A site that mixes long, positively charged side chains with aromatic and aliphatic patches and an exposed stretch of backbone asks a binder to match charge, shape and hydrogen bonding at once. Here that site belongs to the ribonuclease P protein component from Bacillota, and the binder is a nanobody.

Target sequence: MFELPRRRMLKRRNDFQRVYRKGRSLANRYFVLYVFESEELAGRVGFAAGKKLGCAVKRNRVKRLLRESYRLHQQELRPGVALLLVGRQAMLDVKCPVVEKAFISLGRKAGIFKKD

Starting nanobody: EVQLLESGGGEVQPGGSLRLSCAASGFTFEDYAMSWYRQAPGKQREWVSIIDLEDFTFYAESVKGRFTISRDNAKNTLYLQMSSLRAEDTAVYYCARRAIGRGGWSPGAMDYWGQGTLVTVKP

Computed backbone of the complex, before any changes:
């Protein structure tokens, strides 16, 4: 089951900004990952694409690619974190498999996955 | 070696404008969030503004609407456009780089600082 319910999304501007403000960040070529340790916001996720990426169609495509990568791996995430994924210019020229691999790689570096 | 060098400070009348620059070298500039802080005489250093890797910006309430942070990744330069300057804006302004894997804009999240540039708003 890979559904991503709306209640799992960062909806309020204040919550989105709290993850930006207090979360630690790591980046690769394709996106920035913010990780915020919080019981209040645990399990929440947000996706962003800045105006520099171009028109709304391009920005929405970038957010969709990030959402899909998150959605496919959400069961592997450890509890207690809120995430924000912010797309970068290089995402405009790639497809889901590239973004998914980049998400797994950066997530491991950020320590967001469950351990065995 | 990482270097951050501020410039553009000076004296200005109330209501005036200044543009500060921070020339960065020794690192991949576009991969770091960059920030401005200021320190008035006898006071603690306070956060002014931050810009992230994708140009999302945040401002202290005291400067919101009057200051604009920006970056030019091709020139490895951070900017602070200051307008509607007031006496309480008088301070030494510092450019700072946020460490990878850190969050927020506390001074402890910054791993390199410039030497500062003085802004004086005349009474």
């Amino acid at each position: 089951m890979f559904e991503l319910p709306r209640r799992r999304m960062l909806k309020r501007r204040n919550d989105f900004q709290r993850v930006y403000r207090k979360g630690r960040s790591l980046a690769n070529r394709y996106f920035v990952l913010y990780v915020f340790e919080s019981e209040e916001l645990a399990g929440r996720v947000g996706f962003a694409a800045g105006k520099k990426l171009g028109c709304a169609v391009k920005r929405n495509r970038v957010k969709r690619l990030l959402r899909e990568s998150y959605r496919l791996h959400q069961q592997e995430l450890r509890p207690g974190v809120a995430l924000l994924l912010v797309g970068r210019q290089a995402m405009l020229d790639v497809k889901c498999p590239v973004v998914e691999k980049a998400f797994i790689s950066l997530g491991r570096k950020a320590g967001i996955f469950k351990k065995d | 070696e990482v270097q951050l060098l501020e410039s553009g400070g000076g004296e200005v009348q109330p209501g005036g404008s200044l543009r500060l620059s921070c020339a960065a070298s020794g690192f991949t500039f576009e991969d770091y969030a960059m920030s401005w802080y200021r320190q008035a005489p006898g006071k603690q250093r306070e956060w002014v503004s931050i810009i992230d890797l994708e140009d999302f910006t945040f401002y202290a309430e005291s400067v919101k609407g009057r200051f604009t942070i920006s970056r030019d990744n091709a020139k490895n330069t951070l900017y602070l456009q200051m307008s509607s300057l007031r006496a309480e804006d008088t301070a030494v302004y510092y450019c700072a780089r946020r460490a990878i894997g850190r969050g927020g804009w506390s001074p402890g999240a910054m791993d390199y600082w410039g030497q500062g540039t003085l802004v004086t708003v005349k009474p």

All structures and binding effects below are computed, and only experiments could confirm them. Numbering runs sequentially along each chain, without an antibody scheme.

In the starting nanobody, CDR1 meets target Arg88, CDR2 covers the surface around target Tyr20, Tyr34 and Val86, and CDR3 runs beside target Arg21 and Ser25. Each variant mutates the reference, meaning the best nanobody so far, and is compared with it.

## Variant 1

What does W105F do in CDR3?

Computed binding is essentially unchanged, so the starting design remains the reference. Phenylalanine rests against target Arg21 as tryptophan did. Elsewhere, CDR2 gains some packing while binder Arg102 loses its backbone hydrogen bond to target Ser25, changes that may offset each other.

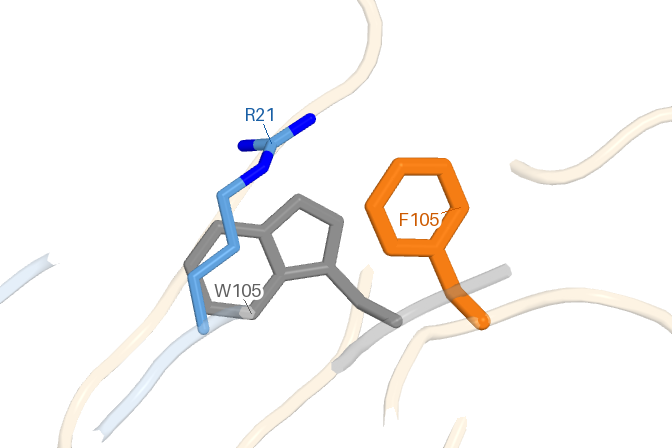
W105F beside Arg21, with the old side chain in gray, the new one in orange and the target in blue. These views use one predicted model apiece and draw its polar contacts as dashes; the text counts only contacts that most of the models share.

## Variant 2

How does A33H/D52L/T57I, spanning CDR1 and CDR2, fare?

The modelled interface improves, and this becomes the reference. His33 hydrogen-bonds to target Ser25, where alanine had no lasting contact. Leu52 trades aspartate's hydrogen bond to target Tyr34 for packing against both Tyr20 and Tyr34, plausibly a better match for those rings. Binder position 57 stays out of steady contact. No single mutation can take the credit.

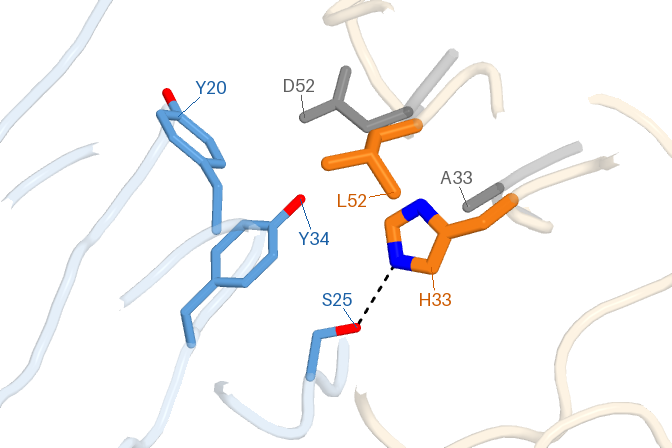
D52L and A33H with target Tyr20, Ser25 and Tyr34.

## Variant 3

What follows from L53V/G101E?

This variant ranks lower. Val53 keeps leucine's contact with target Val32 and also reaches Arg88. Glu101 lies against target Leu26 but lacks glycine's backbone hydrogen bond to Ser25. The added packing may not repay that loss, though either mutation could be responsible.

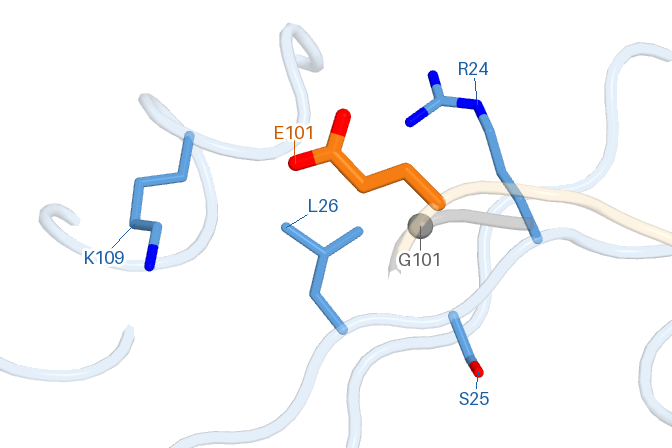
G101E with target Arg24, Ser25, Leu26 and Lys109.

## Variant 4

Which way does H33N/R102Y move the prediction?

Computed binding goes down sharply. Yet Asn33 still hydrogen-bonds to target Ser25, and Tyr102 keeps arginine's backbone bond to the same residue. The contacts do not explain the drop.

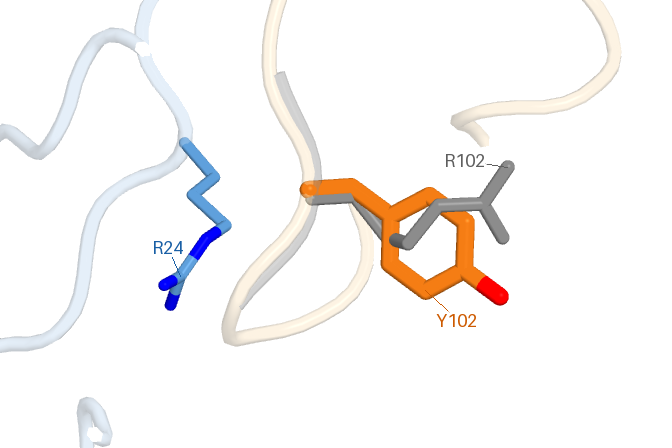
R102Y beside target Arg24.

## Variant 5

What happens when G103H adds a side chain to CDR3?

It is predicted to diminish binding. Glycine only grazes target Lys22, Gly23 and Arg24, whereas histidine presses against them. Despite the added contact, the loop may need glycine's small size or backbone freedom where the target helix ends.

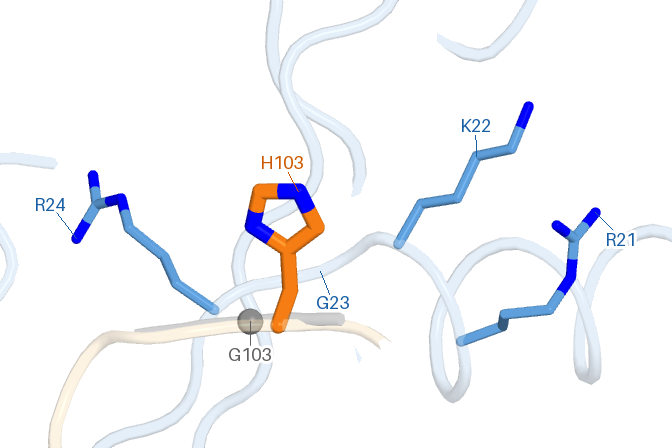
G103H with target Arg21, Lys22, Gly23 and Arg24.

## Variant 6

How does D31Y/H33Q/R102E compare with the reference?

It ranks far lower, and the nanobody cannot be placed reliably. In the reference, Asp31 forms a salt bridge with target Arg88, while His33 and Arg102 bond to target Ser25. Tyrosine cannot supply that salt bridge, one possible cause, but the new contacts are unknown.

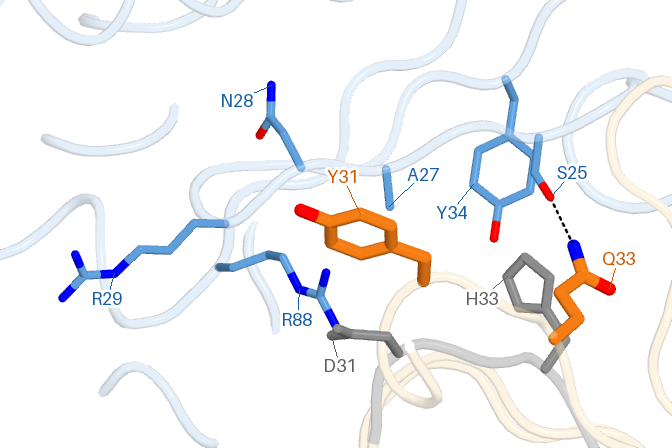
D31Y and H33Q with target residues including Ser25, Tyr34 and Arg88.

## Variant 7

What is the effect of the methyl group added by G101A?

It is predicted to be tolerated, with no clear gain, so the reference keeps glycine. Ala101 preserves the backbone hydrogen bond to target Ser25 and adds contact with Leu26. Unlike the earlier glutamate, a small side chain seems compatible with this backbone pairing.

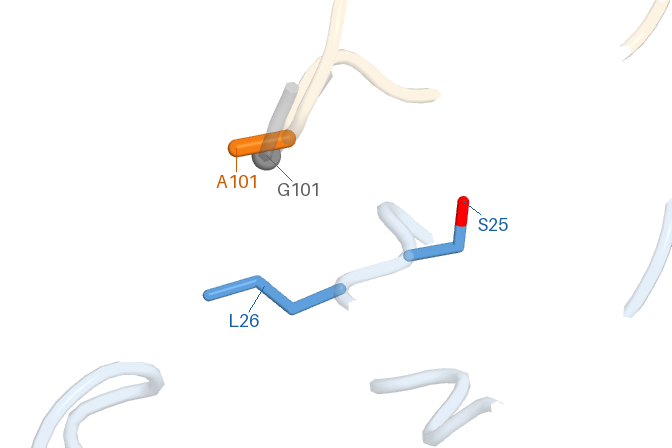
G101A with target Ser25 and Leu26.

## Variant 8

How does the interface respond to E30W in CDR1?

The modelled interface deteriorates badly. Glu30 only brushes target Arg88 in this reference, and Trp30 makes a backbone hydrogen bond to it, so the contacts offer no explanation. Exchanging a negative charge for a bulky ring near arginine may be costly.

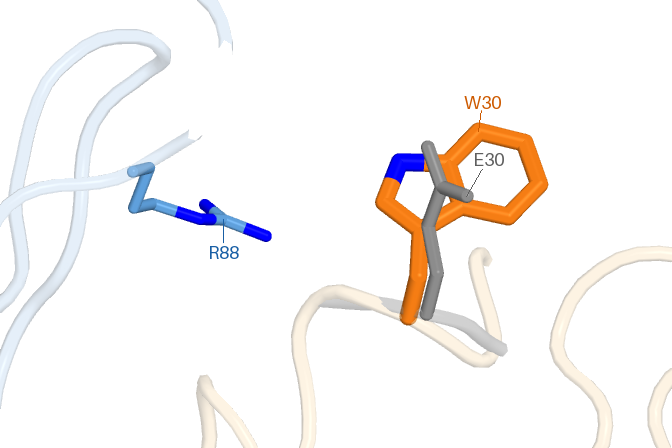
E30W beside target Arg88.

## Variant 9

What comes of L52I/D55V/R102Y?

The combination is predicted to be severely damaging and leaves no trustworthy binding geometry. Beforehand, Leu52 sits against target Tyr20 and Tyr34, Asp55 skims target Lys52, and Arg102 pairs with the backbone of target Ser25. Beta-branched residues might distort CDR2, and the lost charge might also matter.

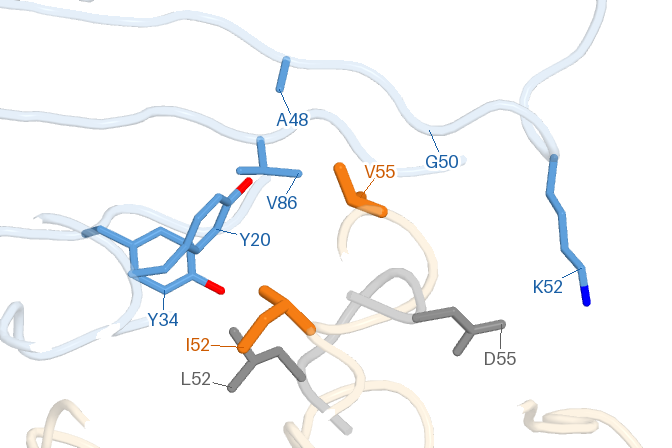
L52I and D55V with target residues including Tyr20, Tyr34 and Lys52.

## Variant 10

What does R102Y do alone?

It ranks about level with the reference and is not kept. Arginine's backbone bond to target Ser25 gives way to glancing contact with Gly23, Arg24 and Ser25. The large losses in variants 4 and 9 therefore seem to require their other mutations, acting alone or together with Tyr102.

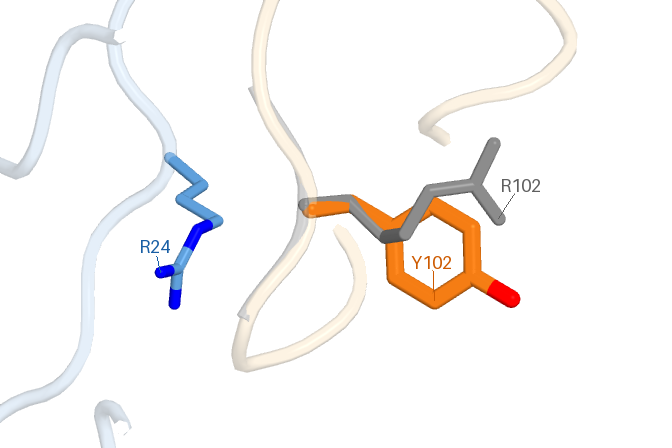
R102Y next to target Arg24.

## Variant 11

Where does R98G/G101F/G104E, all in CDR3, rank?

It ranks much lower, and the nanobody shifts on the target. Gly98 loses arginine's hydrogen bond to target Ser25. Phe101 and Glu104 make only faint contacts where the glycines formed backbone bonds to target Ser25 and Arg21, respectively. Together, these losses probably unseat the loop.

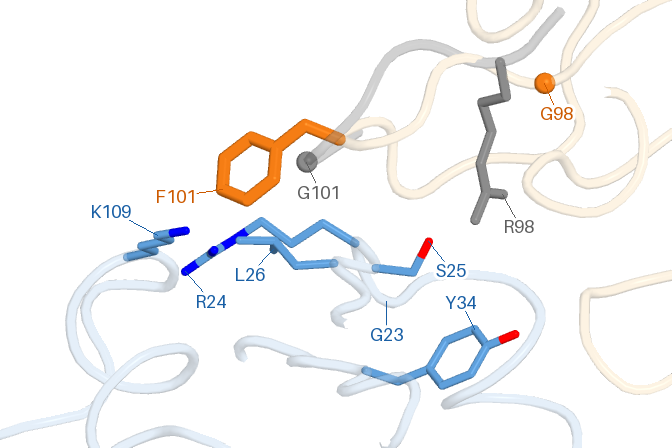
G101F and R98G with target residues including Arg24, Ser25 and Leu26.

## Variant 12

What does W105F do in the reference carrying A33H/D52L/T57I?

Here it is predicted to boost binding, and Phe105 joins the reference. Either ring lies against target Arg21, so the contacts leave the gain unexplained. Comparison with variant 1 suggests that a mutation's value depends on the surrounding sequence.

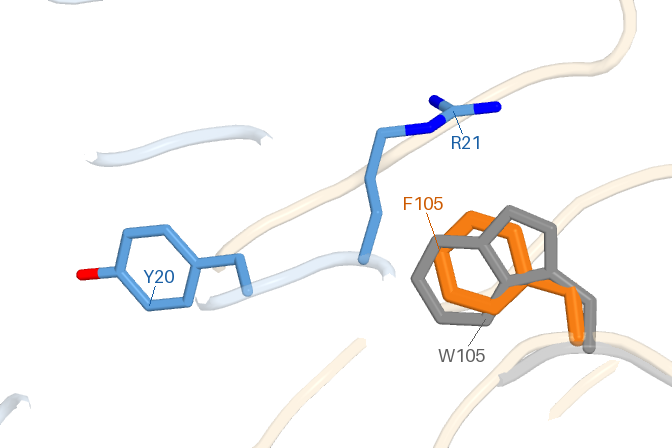
W105F with target Tyr20 and Arg21.

## Variant 13

How does D55S/F58I in CDR2 turn out?

Computed binding falls steeply. Ser55 cannot keep the salt bridge that Asp55 makes with target Lys52 in this reference. Ile58 still meets target Tyr20 and Arg21 but lacks phenylalanine's reach to Gln17. Binder Arg102 also loses its backbone bond to target Ser25. Any of these losses could contribute.

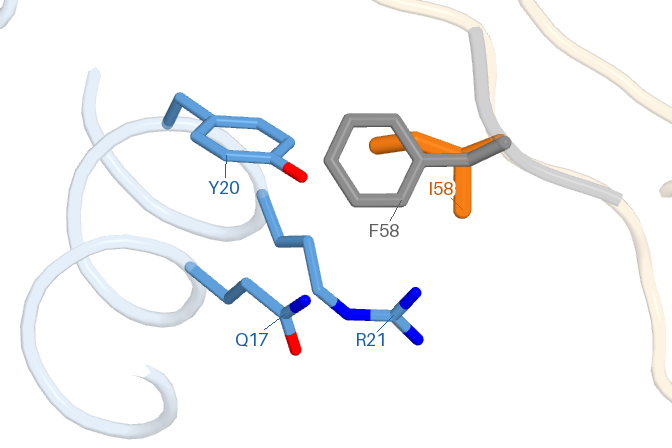
F58I with target Gln17, Tyr20 and Arg21.

## Variant 14

What is predicted for H33S/R102Y/F105W?

The modelled interface deteriorates greatly, with no dependable placement from which to read new contacts. Serine may be too short to replace His33's hydrogen bond to target Ser25, and Trp105 undoes the favorable change beside target Arg21. Their effects cannot be separated from that of Tyr102.

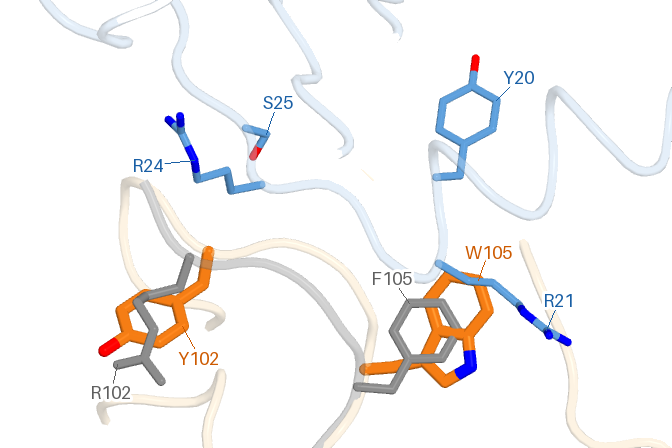
R102Y and F105W with target Tyr20, Arg21, Arg24 and Ser25.

## Variant 15

How does I100A/R102Y affect the prediction?

Computed binding goes up, and both mutations enter the reference. Ala100, like isoleucine, hardly meets target Ser25 and Leu26, while Tyr102 retains the backbone bond to Ser25. The contacts reveal no cause. R102Y was neutral earlier, which hints at a role for I100A, but that was in a different reference.

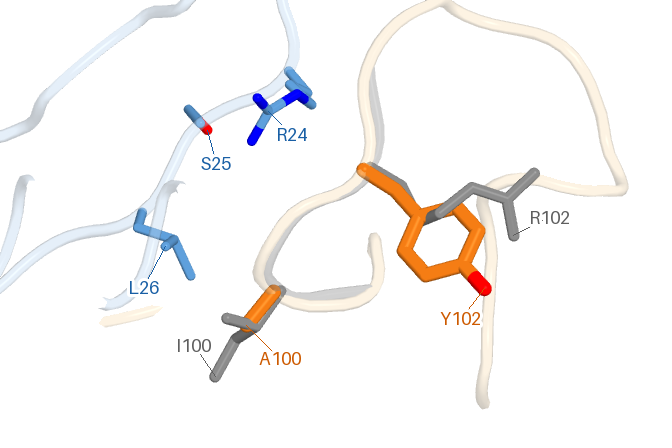
R102Y and I100A with target Arg24, Ser25 and Leu26.

## Variant 16

What results from L53Y/E54Q in CDR2?

The pair is predicted to diminish binding greatly. Tyr53 maintains contact with target Val32. Gln54, however, gives up glutamate's salt bridge to target Arg88 and its packing against Val86 and Arg88, and merely brushes Lys52. Binder Glu30 switches from a backbone bond to a salt bridge with Arg88, and His33 gains contact with target Tyr34, apparently without compensating. The lost charge is a plausible cause, though tyrosine's bulk may contribute.

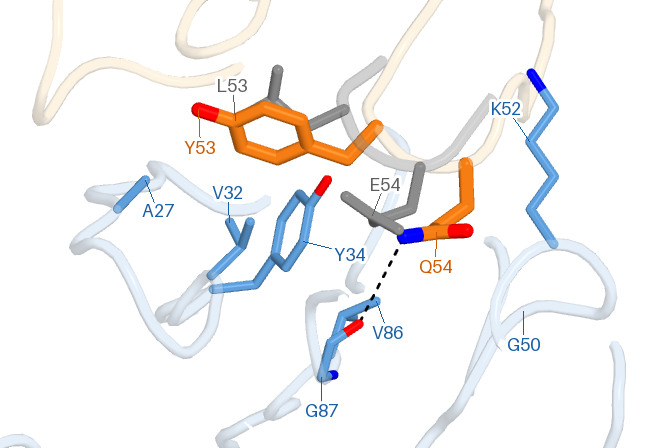
E54Q and L53Y with target residues including Val32, Lys52 and Val86.

## Variant 17

Where does E30D/H33E/F105W stand?

It ranks far lower, although the mutated positions keep their partners. Asp30 bonds through its backbone to target Arg88, Glu33 bonds to target Ser25 and now Tyr34, and Trp105 rests on target Arg21. Binder Arg98, however, loses its hydrogen bond to Ser25. The new acid at position 33 might divert that arginine, and the return to tryptophan may add a cost.

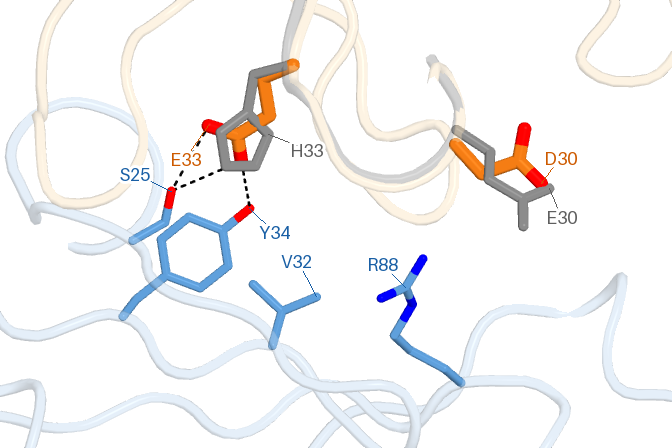
H33E and E30D with target Ser25, Val32, Tyr34 and Arg88.

## Variant 18

What happens when Y102L replaces a ring with an aliphatic chain?

Computed binding holds about steady, and the reference retains Tyr102. Leucine makes the same backbone hydrogen bond to target Ser25. A contact through the main chain may explain why quite different side chains are tolerated here.

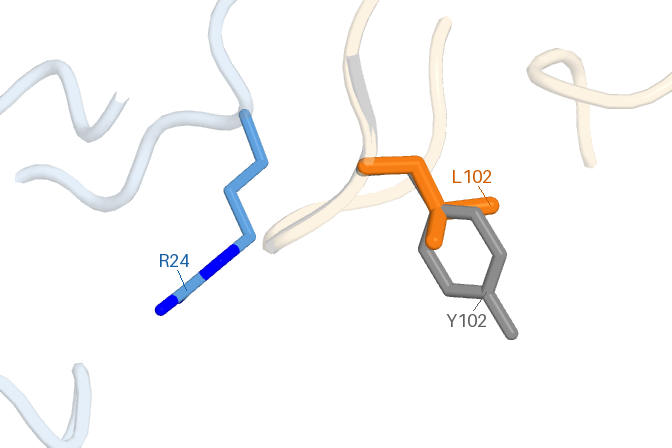
Y102L beside target Arg24.

## Variant 19

How does E54T/D55W fare in CDR2?

It is predicted to be damaging. Thr54 nestles against target Val32, Tyr34 and Val86 and hydrogen-bonds to Tyr34, while Trp55 leans on target Lys52. The original acids' salt bridges to target Arg88 and Lys52 disappear, as do the hydrogen bonds from binder Glu30 to Arg88 and binder Arg98 to Ser25. The new contacts seem insufficient to replace them.

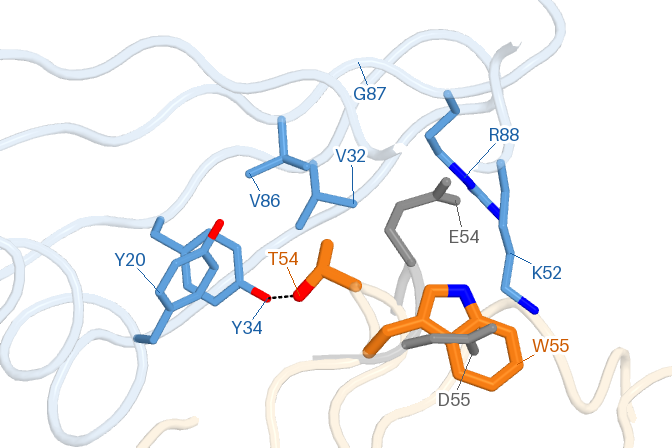
E54T and D55W with target residues including Tyr34, Lys52, Val86 and Arg88.

## The final design

Variant 15 is the best overall. It carries A33H/D52L/T57I/I100A/R102Y/W105F, ranks far higher than the starting nanobody and has a confidently predicted interface.

Final sequence: EVQLLESGGGEVQPGGSLRLSCAASGFTFEDYHMSWYRQAPGKQREWVSIILLEDFIFYAESVKGRFTISRDNAKNTLYLQMSSLRAEDTAVYYCARRAAGYGGFSPGAMDYWGQGTLVTVKP

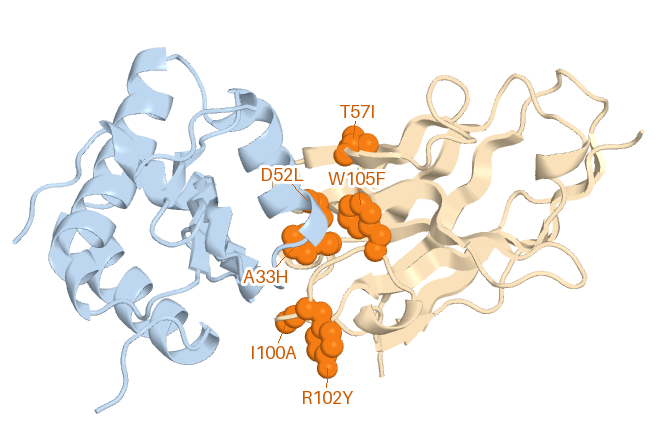
The whole final complex, with the target in pale blue, the binder in pale orange and side chains that differ from the start as orange spheres.

## What this target wants

The predictions favor acidic side chains facing the target's positive charges: binder Asp31 and Glu54 at target Arg88, with Glu30 nearby, and binder Asp55 at target Lys52. Alongside these, they favor hydrophobic CDR2 residues. Binder Leu52, Leu53, Phe56 and Phe58 together cover target Tyr20, Val32, Tyr34 and Val86, while Phe58 and CDR3's Phe105 meet target Arg21. Much of this evidence comes from combined mutations, and Phe56 was never varied.

Around target Ser25, the favored arrangement has hydrogen bonds from binder His33 and Arg98 and backbone pairing through positions 101 and 102. Glycine or alanine suits binder position 101, arginine, tyrosine or leucine can serve at 102, and glycine is preferred to histidine at 103.

The predictions argue against combinations that remove the acids, replace His33 or crowd the CDR3 glycines with large side chains, even when they add contacts with the target.